# Shaping a nanobody against a FeoA-like domain

Let's begin with an arginine. It sits in a target loop just ahead of a strand, and our starting nanobody meets it with backbone hydrogen bonds, side-chain packing and a salt bridge. It belongs to the ferrous iron transporter FeoA-like domain-containing protein from Butyricicoccus.

Here is the target: MTCCKSSLSQMPAGQQAVIGRIEVPETLAERLTALGILEGTTVKCLGAGPLGDPVAYEVRRTVIALRRADCMGIEVC

And here is the starting nanobody: QVQLVESGGGLVQTGGSLRLSCAASGRTSSIGSMGWFRQAPGKEREFVSSILWEYGMAFYANSVKGRFTISRDNAKNTVYLQMNSLKAEDTAVYYCAADIRPGTVSLEAENYNYWGQGTQVTVSS

Numbering runs sequentially along each chain, rather than by an antibody scheme. Every structure and binding outcome I describe is computed, and none is measured.

That arginine is the target's Arg61. The binder's CDR3 runs alongside it and the following strand, with Leu107, Val105 and Gly103 pairing backbone to backbone with target Arg61, Val63 and Ala65, respectively. From CDR2, Tyr55, Met57 and Phe59 cover a neighboring nonpolar patch.

Each round mutates the binder and compares it with the parent sequence, the best design so far.

## Round 1: Gly103Pro and Thr104Ile

In the Gly103Pro and Thr104Ile variant, predicted recognition of the target is far poorer. The model cannot place the binder reliably. Proline lacks an amide hydrogen and restricts the backbone, so it may spoil the pairing with target Ala65. Thr104 only grazes the target, but we cannot separate the two mutations.

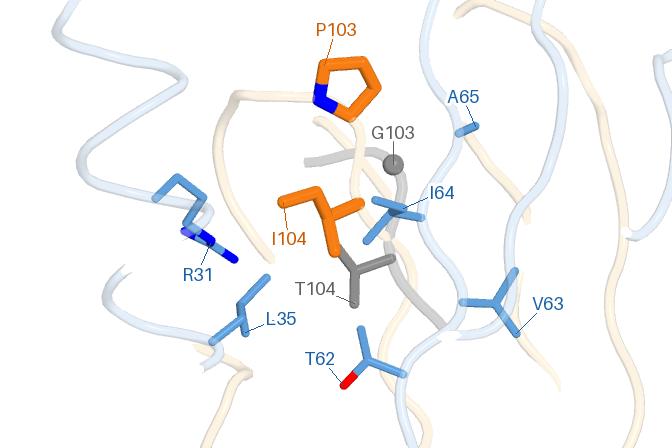
Gly103Pro and Thr104Ile near target Arg31, Ile64 and Ala65, with old side chains gray, new ones orange and target residues blue. The close-ups each come from a single predicted structure, whose polar contacts are dashed; only those that persist from model to model count as bonds in the text.

## Round 2: Phe59Trp

If I had to sum up the prediction for Phe59Trp in a word, it'd be worse. Tryptophan still rests on target Ala56 and Val63, but binder Leu107 loses a hydrogen bond to Arg61. Perhaps the larger ring nudges CDR3.

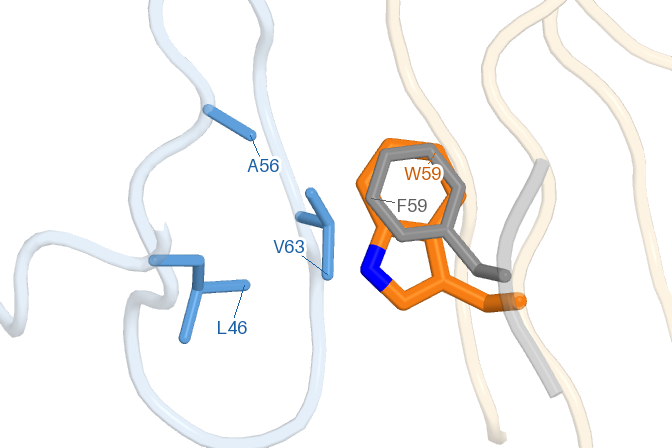
Phe59Trp with target Leu46, Ala56 and Val63.

## Round 3: Met57Pro

The computed effect of Met57Pro is strongly unfavorable for binding. Methionine lies against target Gly49 and Pro54; with proline, no dependable arrangement emerges. I suspect both lost reach and a distorted CDR2.

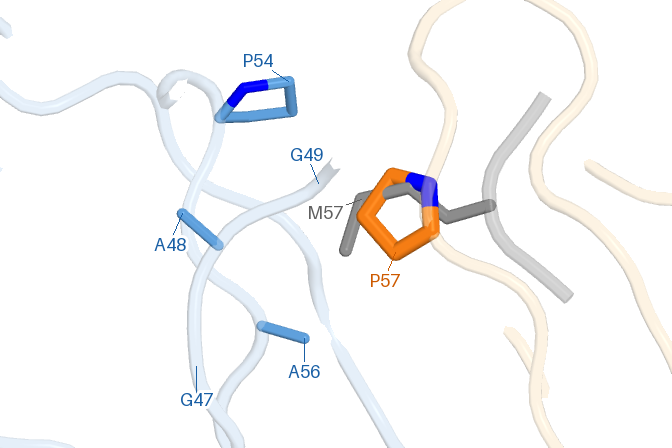
Met57Pro with target Gly49, Pro54 and Ala56.

## Round 4: Met57Thr

With Met57Thr, modelled recognition is poorer. Threonine makes no lasting contact with the target. Like proline, it is probably too short to cover Gly49 and Pro54 as methionine does.

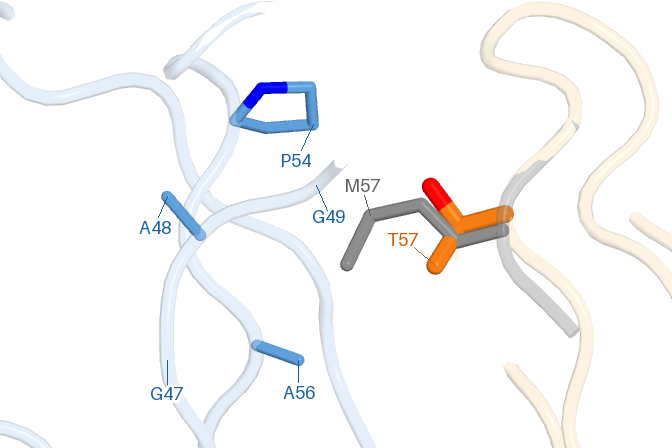
Met57Thr with target Gly49, Pro54 and Ala56.

## Round 5: Phe59Trp and Gly103Phe

My summary of the prediction for Phe59Trp with Gly103Phe is much worse. The binder's placement becomes uncertain. Phe59Trp alone costs less, which suggests that a bulky ring at 103, beside target Ala65, adds to the damage.

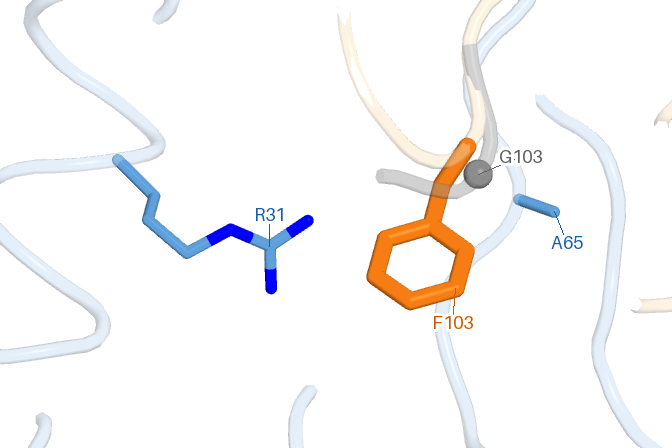
Gly103Phe with target Arg31 and Ala65.

## Round 6: Gly103Thr

Gly103Thr is predicted to be about neutral for binding. Threonine keeps the backbone pairing, nestles against target Ala65, and adds hydrogen bonds to Arg31 and the Ala65 backbone. Meanwhile, binder Tyr55 loses touch with Ala65, so the gains and the loss may cancel. We keep the parent sequence.

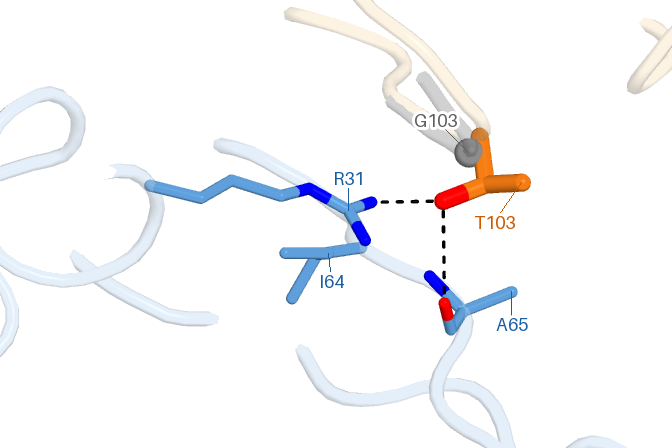
Gly103Thr with target Arg31, Ile64 and Ala65.

## Round 7: Phe59Glu

In the Phe59Glu variant, recognition is expected to be poorer. Glutamate reaches target Val63 but gives up Ala56. A carboxylate is costly to bury and seems a poor substitute for a ring on this greasy surface.

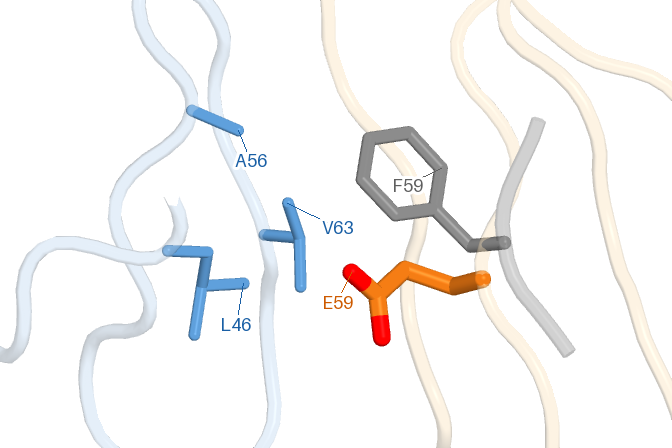
Phe59Glu with target Leu46, Ala56 and Val63.

## Round 8: Tyr55Phe and Leu107Gly

For Tyr55Phe with Leu107Gly, the model's verdict in a word is worse. Phe55 keeps target Pro54 and Ala65 and adds Arg67, which also forms a salt bridge with binder Glu54. However, Gly107 retains only backbone bonds to Arg61, and binder Met57 leaves Pro54. The lost packing may outweigh the gains, though neither mutation is isolated.

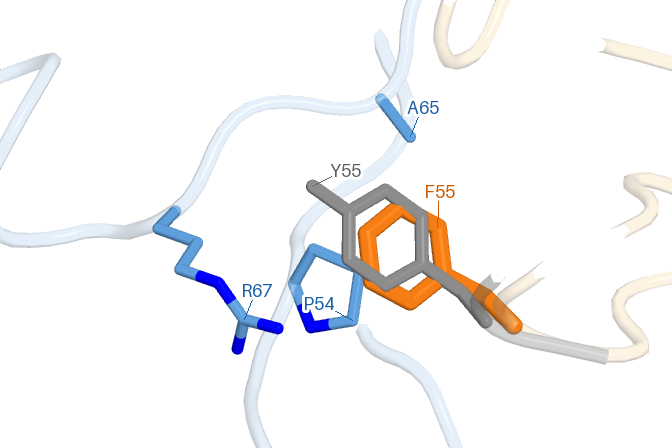
Tyr55Phe with target Pro54, Ala65 and Arg67.

## Round 9: Leu107Tyr

The computed effect of Leu107Tyr is favorable for binding. Leucine touches only target Arg61. Tyrosine preserves those interactions, spreads onto Glu58 and Val63, and hydrogen-bonds to Glu58. A flat ring with a polar tip seems well suited to this partly greasy, partly charged spot. This variant becomes the parent sequence.

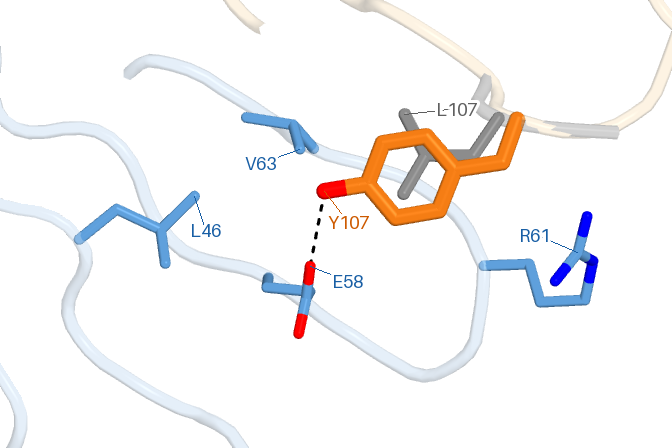
Leu107Tyr with target Glu58, Arg61 and Val63.

## Round 10: Tyr55Trp and Val105Gln

With Tyr55Trp and Val105Gln, predicted recognition is far poorer. Trp55 keeps tyrosine's partners, and Gln105 adds side-chain contact with target Val63. Elsewhere, binder Met57 loses Gly49, Phe59 loses Ala56, and Tyr107 loses its hydrogen bond to Glu58. Either larger side chain could be unsettling its neighbors.

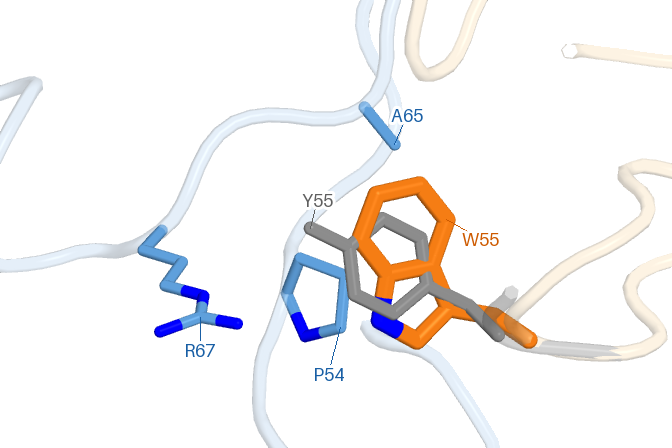
Tyr55Trp with target Pro54, Ala65 and Arg67.

## Round 11: Pro102Trp and Val105Ala

If I had to sum up Pro102Trp with Val105Ala, it'd be much worse, as modelled. The backbone bonds from these positions to target Arg31 and Val63 survive, so the contacts don't explain the drop. Proline and valine may help hold CDR3 in shape.

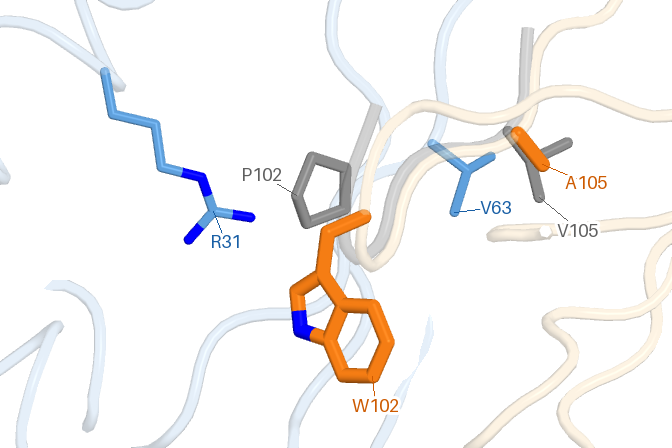
Pro102Trp and Val105Ala with target Arg31 and Val63.

## Round 12: Phe59Met

Phe59Met is computed to be unfavorable for binding. In the current parent sequence, phenylalanine spans target Leu46, Ala56 and Val63. Methionine keeps only Val63, although binder Met57 picks up Ala56. Taking tryptophan and glutamate into account, I infer that ring size and shape matter alongside hydrophobicity.

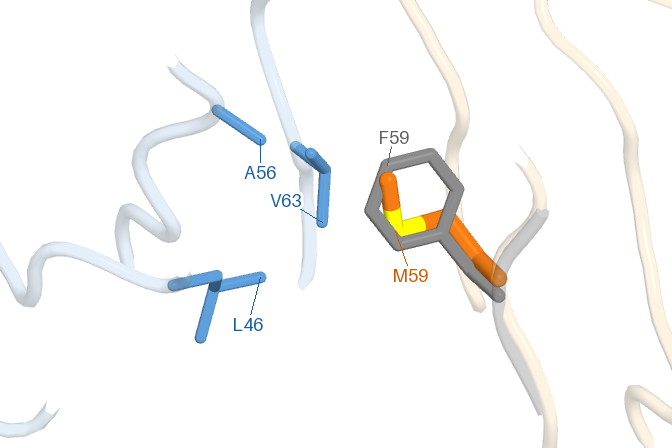
Phe59Met with target Leu46, Ala56 and Val63.

## Round 13: Ser106Asn

In the Ser106Asn variant, modelled recognition is poorer. Serine only brushes target Arg61 and Thr62, whereas asparagine hydrogen-bonds to Thr62. The contacts offer no explanation, and an added bond is evidently no guarantee.

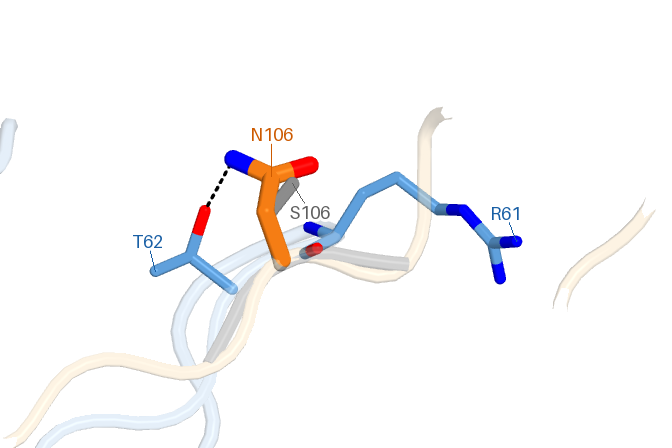
Ser106Asn with target Arg61 and Thr62.

## Round 14: Arg101Trp

My one-word reading of the prediction for Arg101Trp is worse. Arginine leans on Leu35 in the target's helix, while tryptophan finds no stable partner. A flexible chain may reach that spot more easily, and a new contact between binder Thr104 and target Ile64 does not appear to compensate.

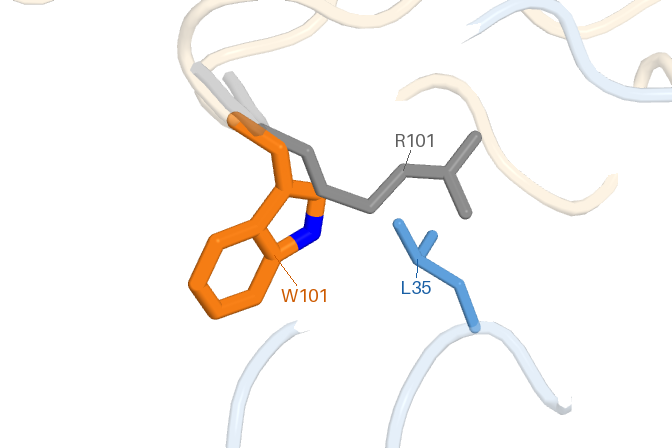
Arg101Trp with target Leu35.

## Round 15: Tyr107Arg

The predicted effect of Tyr107Arg is strongly unfavorable for binding. Arginine forms a salt bridge with target Glu58, but gives up the ring's packing against Glu58, Arg61 and Val63, along with a hydrogen bond to Arg61. Binder Phe59 also loses Leu46. Charge pairing apparently cannot replace that coverage.

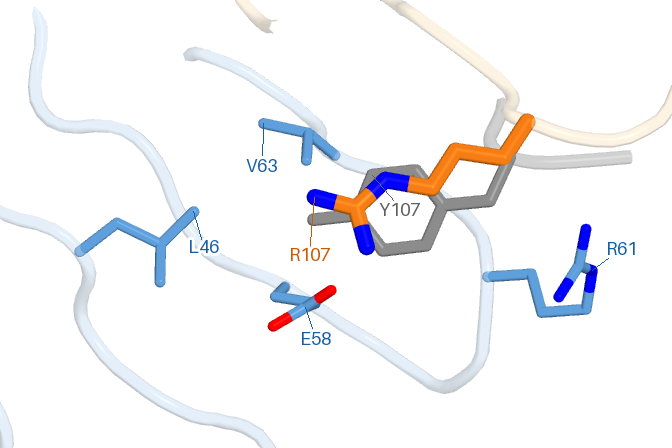
Tyr107Arg with target Glu58, Arg61 and Val63.

## Round 16: Tyr107Gln

With Tyr107Gln, computed recognition is far poorer. Glutamine holds on to target Arg61, much as leucine did, but misses Glu58 and Val63. This again suggests that the ring's broad reach matters.

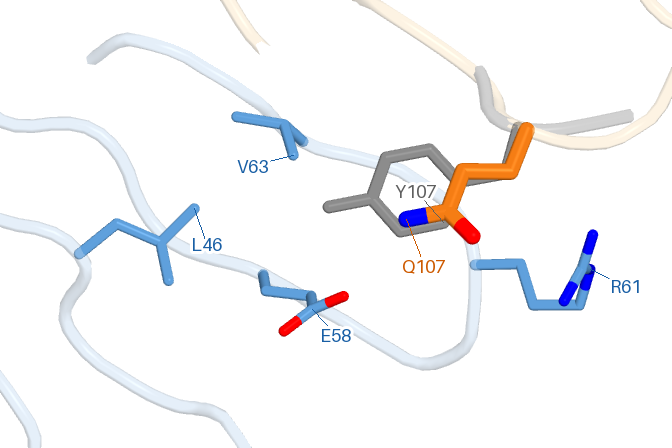
Tyr107Gln with target Glu58, Arg61 and Val63.

## Round 17: Ser106Tyr and Glu108Gln

Ser106Tyr with Glu108Gln comes out of the model, in a word, worse. Tyr106 settles against target Leu35 and Thr62, while binder Arg101 loses Leu35. Neutral Gln108 still touches Arg61 but forfeits the salt bridge, and binder Tyr107 loses a hydrogen bond there. Either mutation could be responsible.

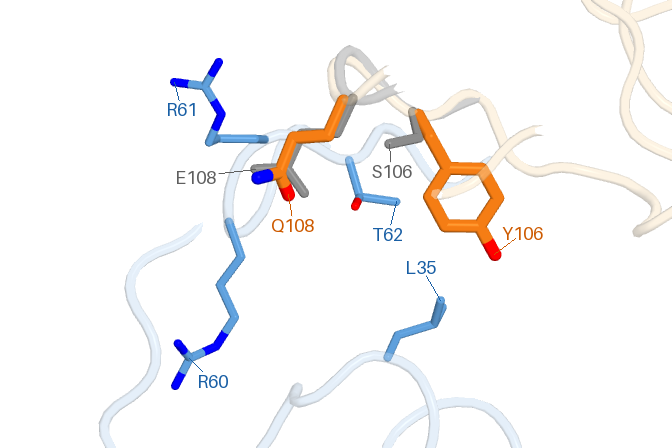
Ser106Tyr and Glu108Gln with target Leu35, Arg61 and Thr62.

## Round 18: Val105His

Val105His is expected to be strongly unfavorable for binding. Histidine keeps the backbone pairing and adds contact with target Val63, yet binder Tyr107 lets go of Glu58 and Phe59 of Leu46. Since the glutamine and alanine variants also fare poorly, valine's compact, branched shape may be what positions this stretch.

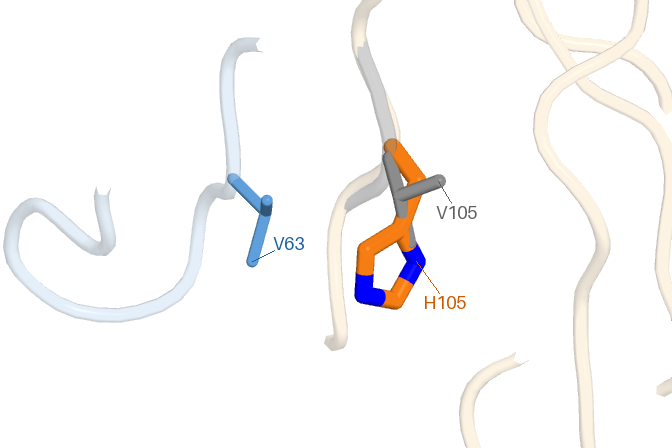
Val105His with target Val63.

## Round 19: Leu52Ile and Gly103Asn

In the Leu52Ile and Gly103Asn variant, predicted recognition is better. Ile52, like leucine, only skims target Ala65. Asn103 keeps the backbone pairing with Ala65, while binder Tyr55 loses contact with that residue. The contacts don't account for the gain, and neither mutation can take sole credit. We carry both forward.

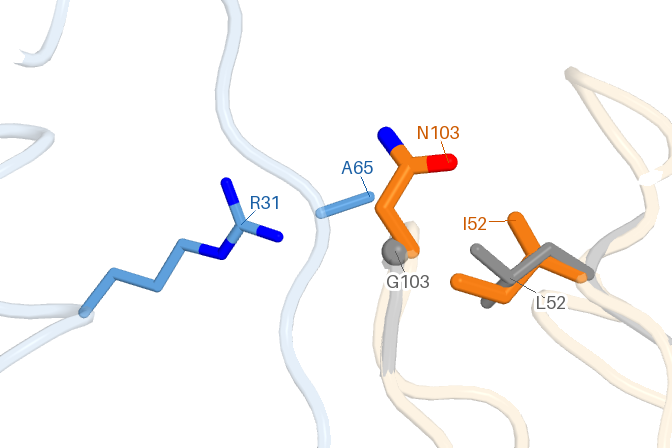
Leu52Ile and Gly103Asn with target Arg31 and Ala65.

## What this target wants

The best design combines Leu52Ile, Gly103Asn and Leu107Tyr. It is predicted to bind far better than the start, with a confidently modelled interface.

Here is its sequence: QVQLVESGGGLVQTGGSLRLSCAASGRTSSIGSMGWFRQAPGKEREFVSSIIWEYGMAFYANSVKGRFTISRDNAKNTVYLQMNSLKAEDTAVYYCAADIRPNTVSYEAENYNYWGQGTQVTVSS

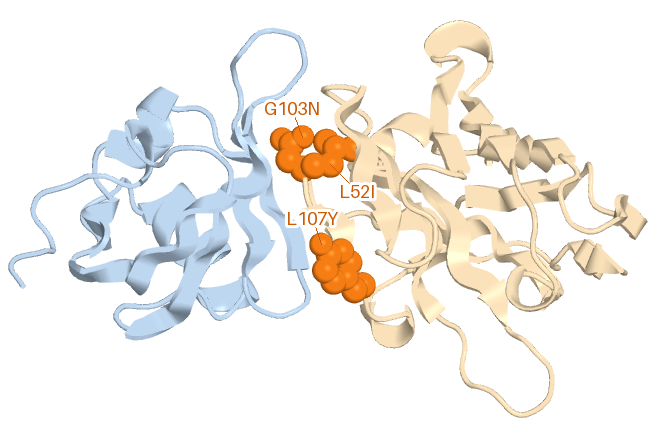
The whole final complex, with the target pale blue, the binder pale orange and side chains that differ from the start as orange spheres.

The predictions favor a CDR3 that pairs its backbone with target Arg61, Val63 and Ala65 through binder positions 107, 105 and 103. Tyrosine at 107 is the clearest single gain, covering Arg61 and Val63 while hydrogen-bonding to Glu58. Valine is preferred at 105, and 103 accommodates glycine or a small polar side chain. The best design also retains Pro102, whose backbone bonds to target Arg31, and Glu108, the charge partner of Arg61.

In CDR2, the predictions favor phenylalanine at 59 over target Leu46, Ala56 and Val63, and methionine's long, nonpolar reach at 57 across Gly49, Pro54 and Ala56. Tyr55 completes the patch, resting on target Pro54 and hydrogen-bonding to Arg67.

They argue against proline or threonine at 57, flexible polar replacements at 107, and larger side chains at 101, 105 and 106. Proline and phenylalanine at 103 also look risky, though they appear only alongside other mutations. Above all, the predictions favor preserving the backbone pairing and the fit of the aromatic rings over simply adding contacts.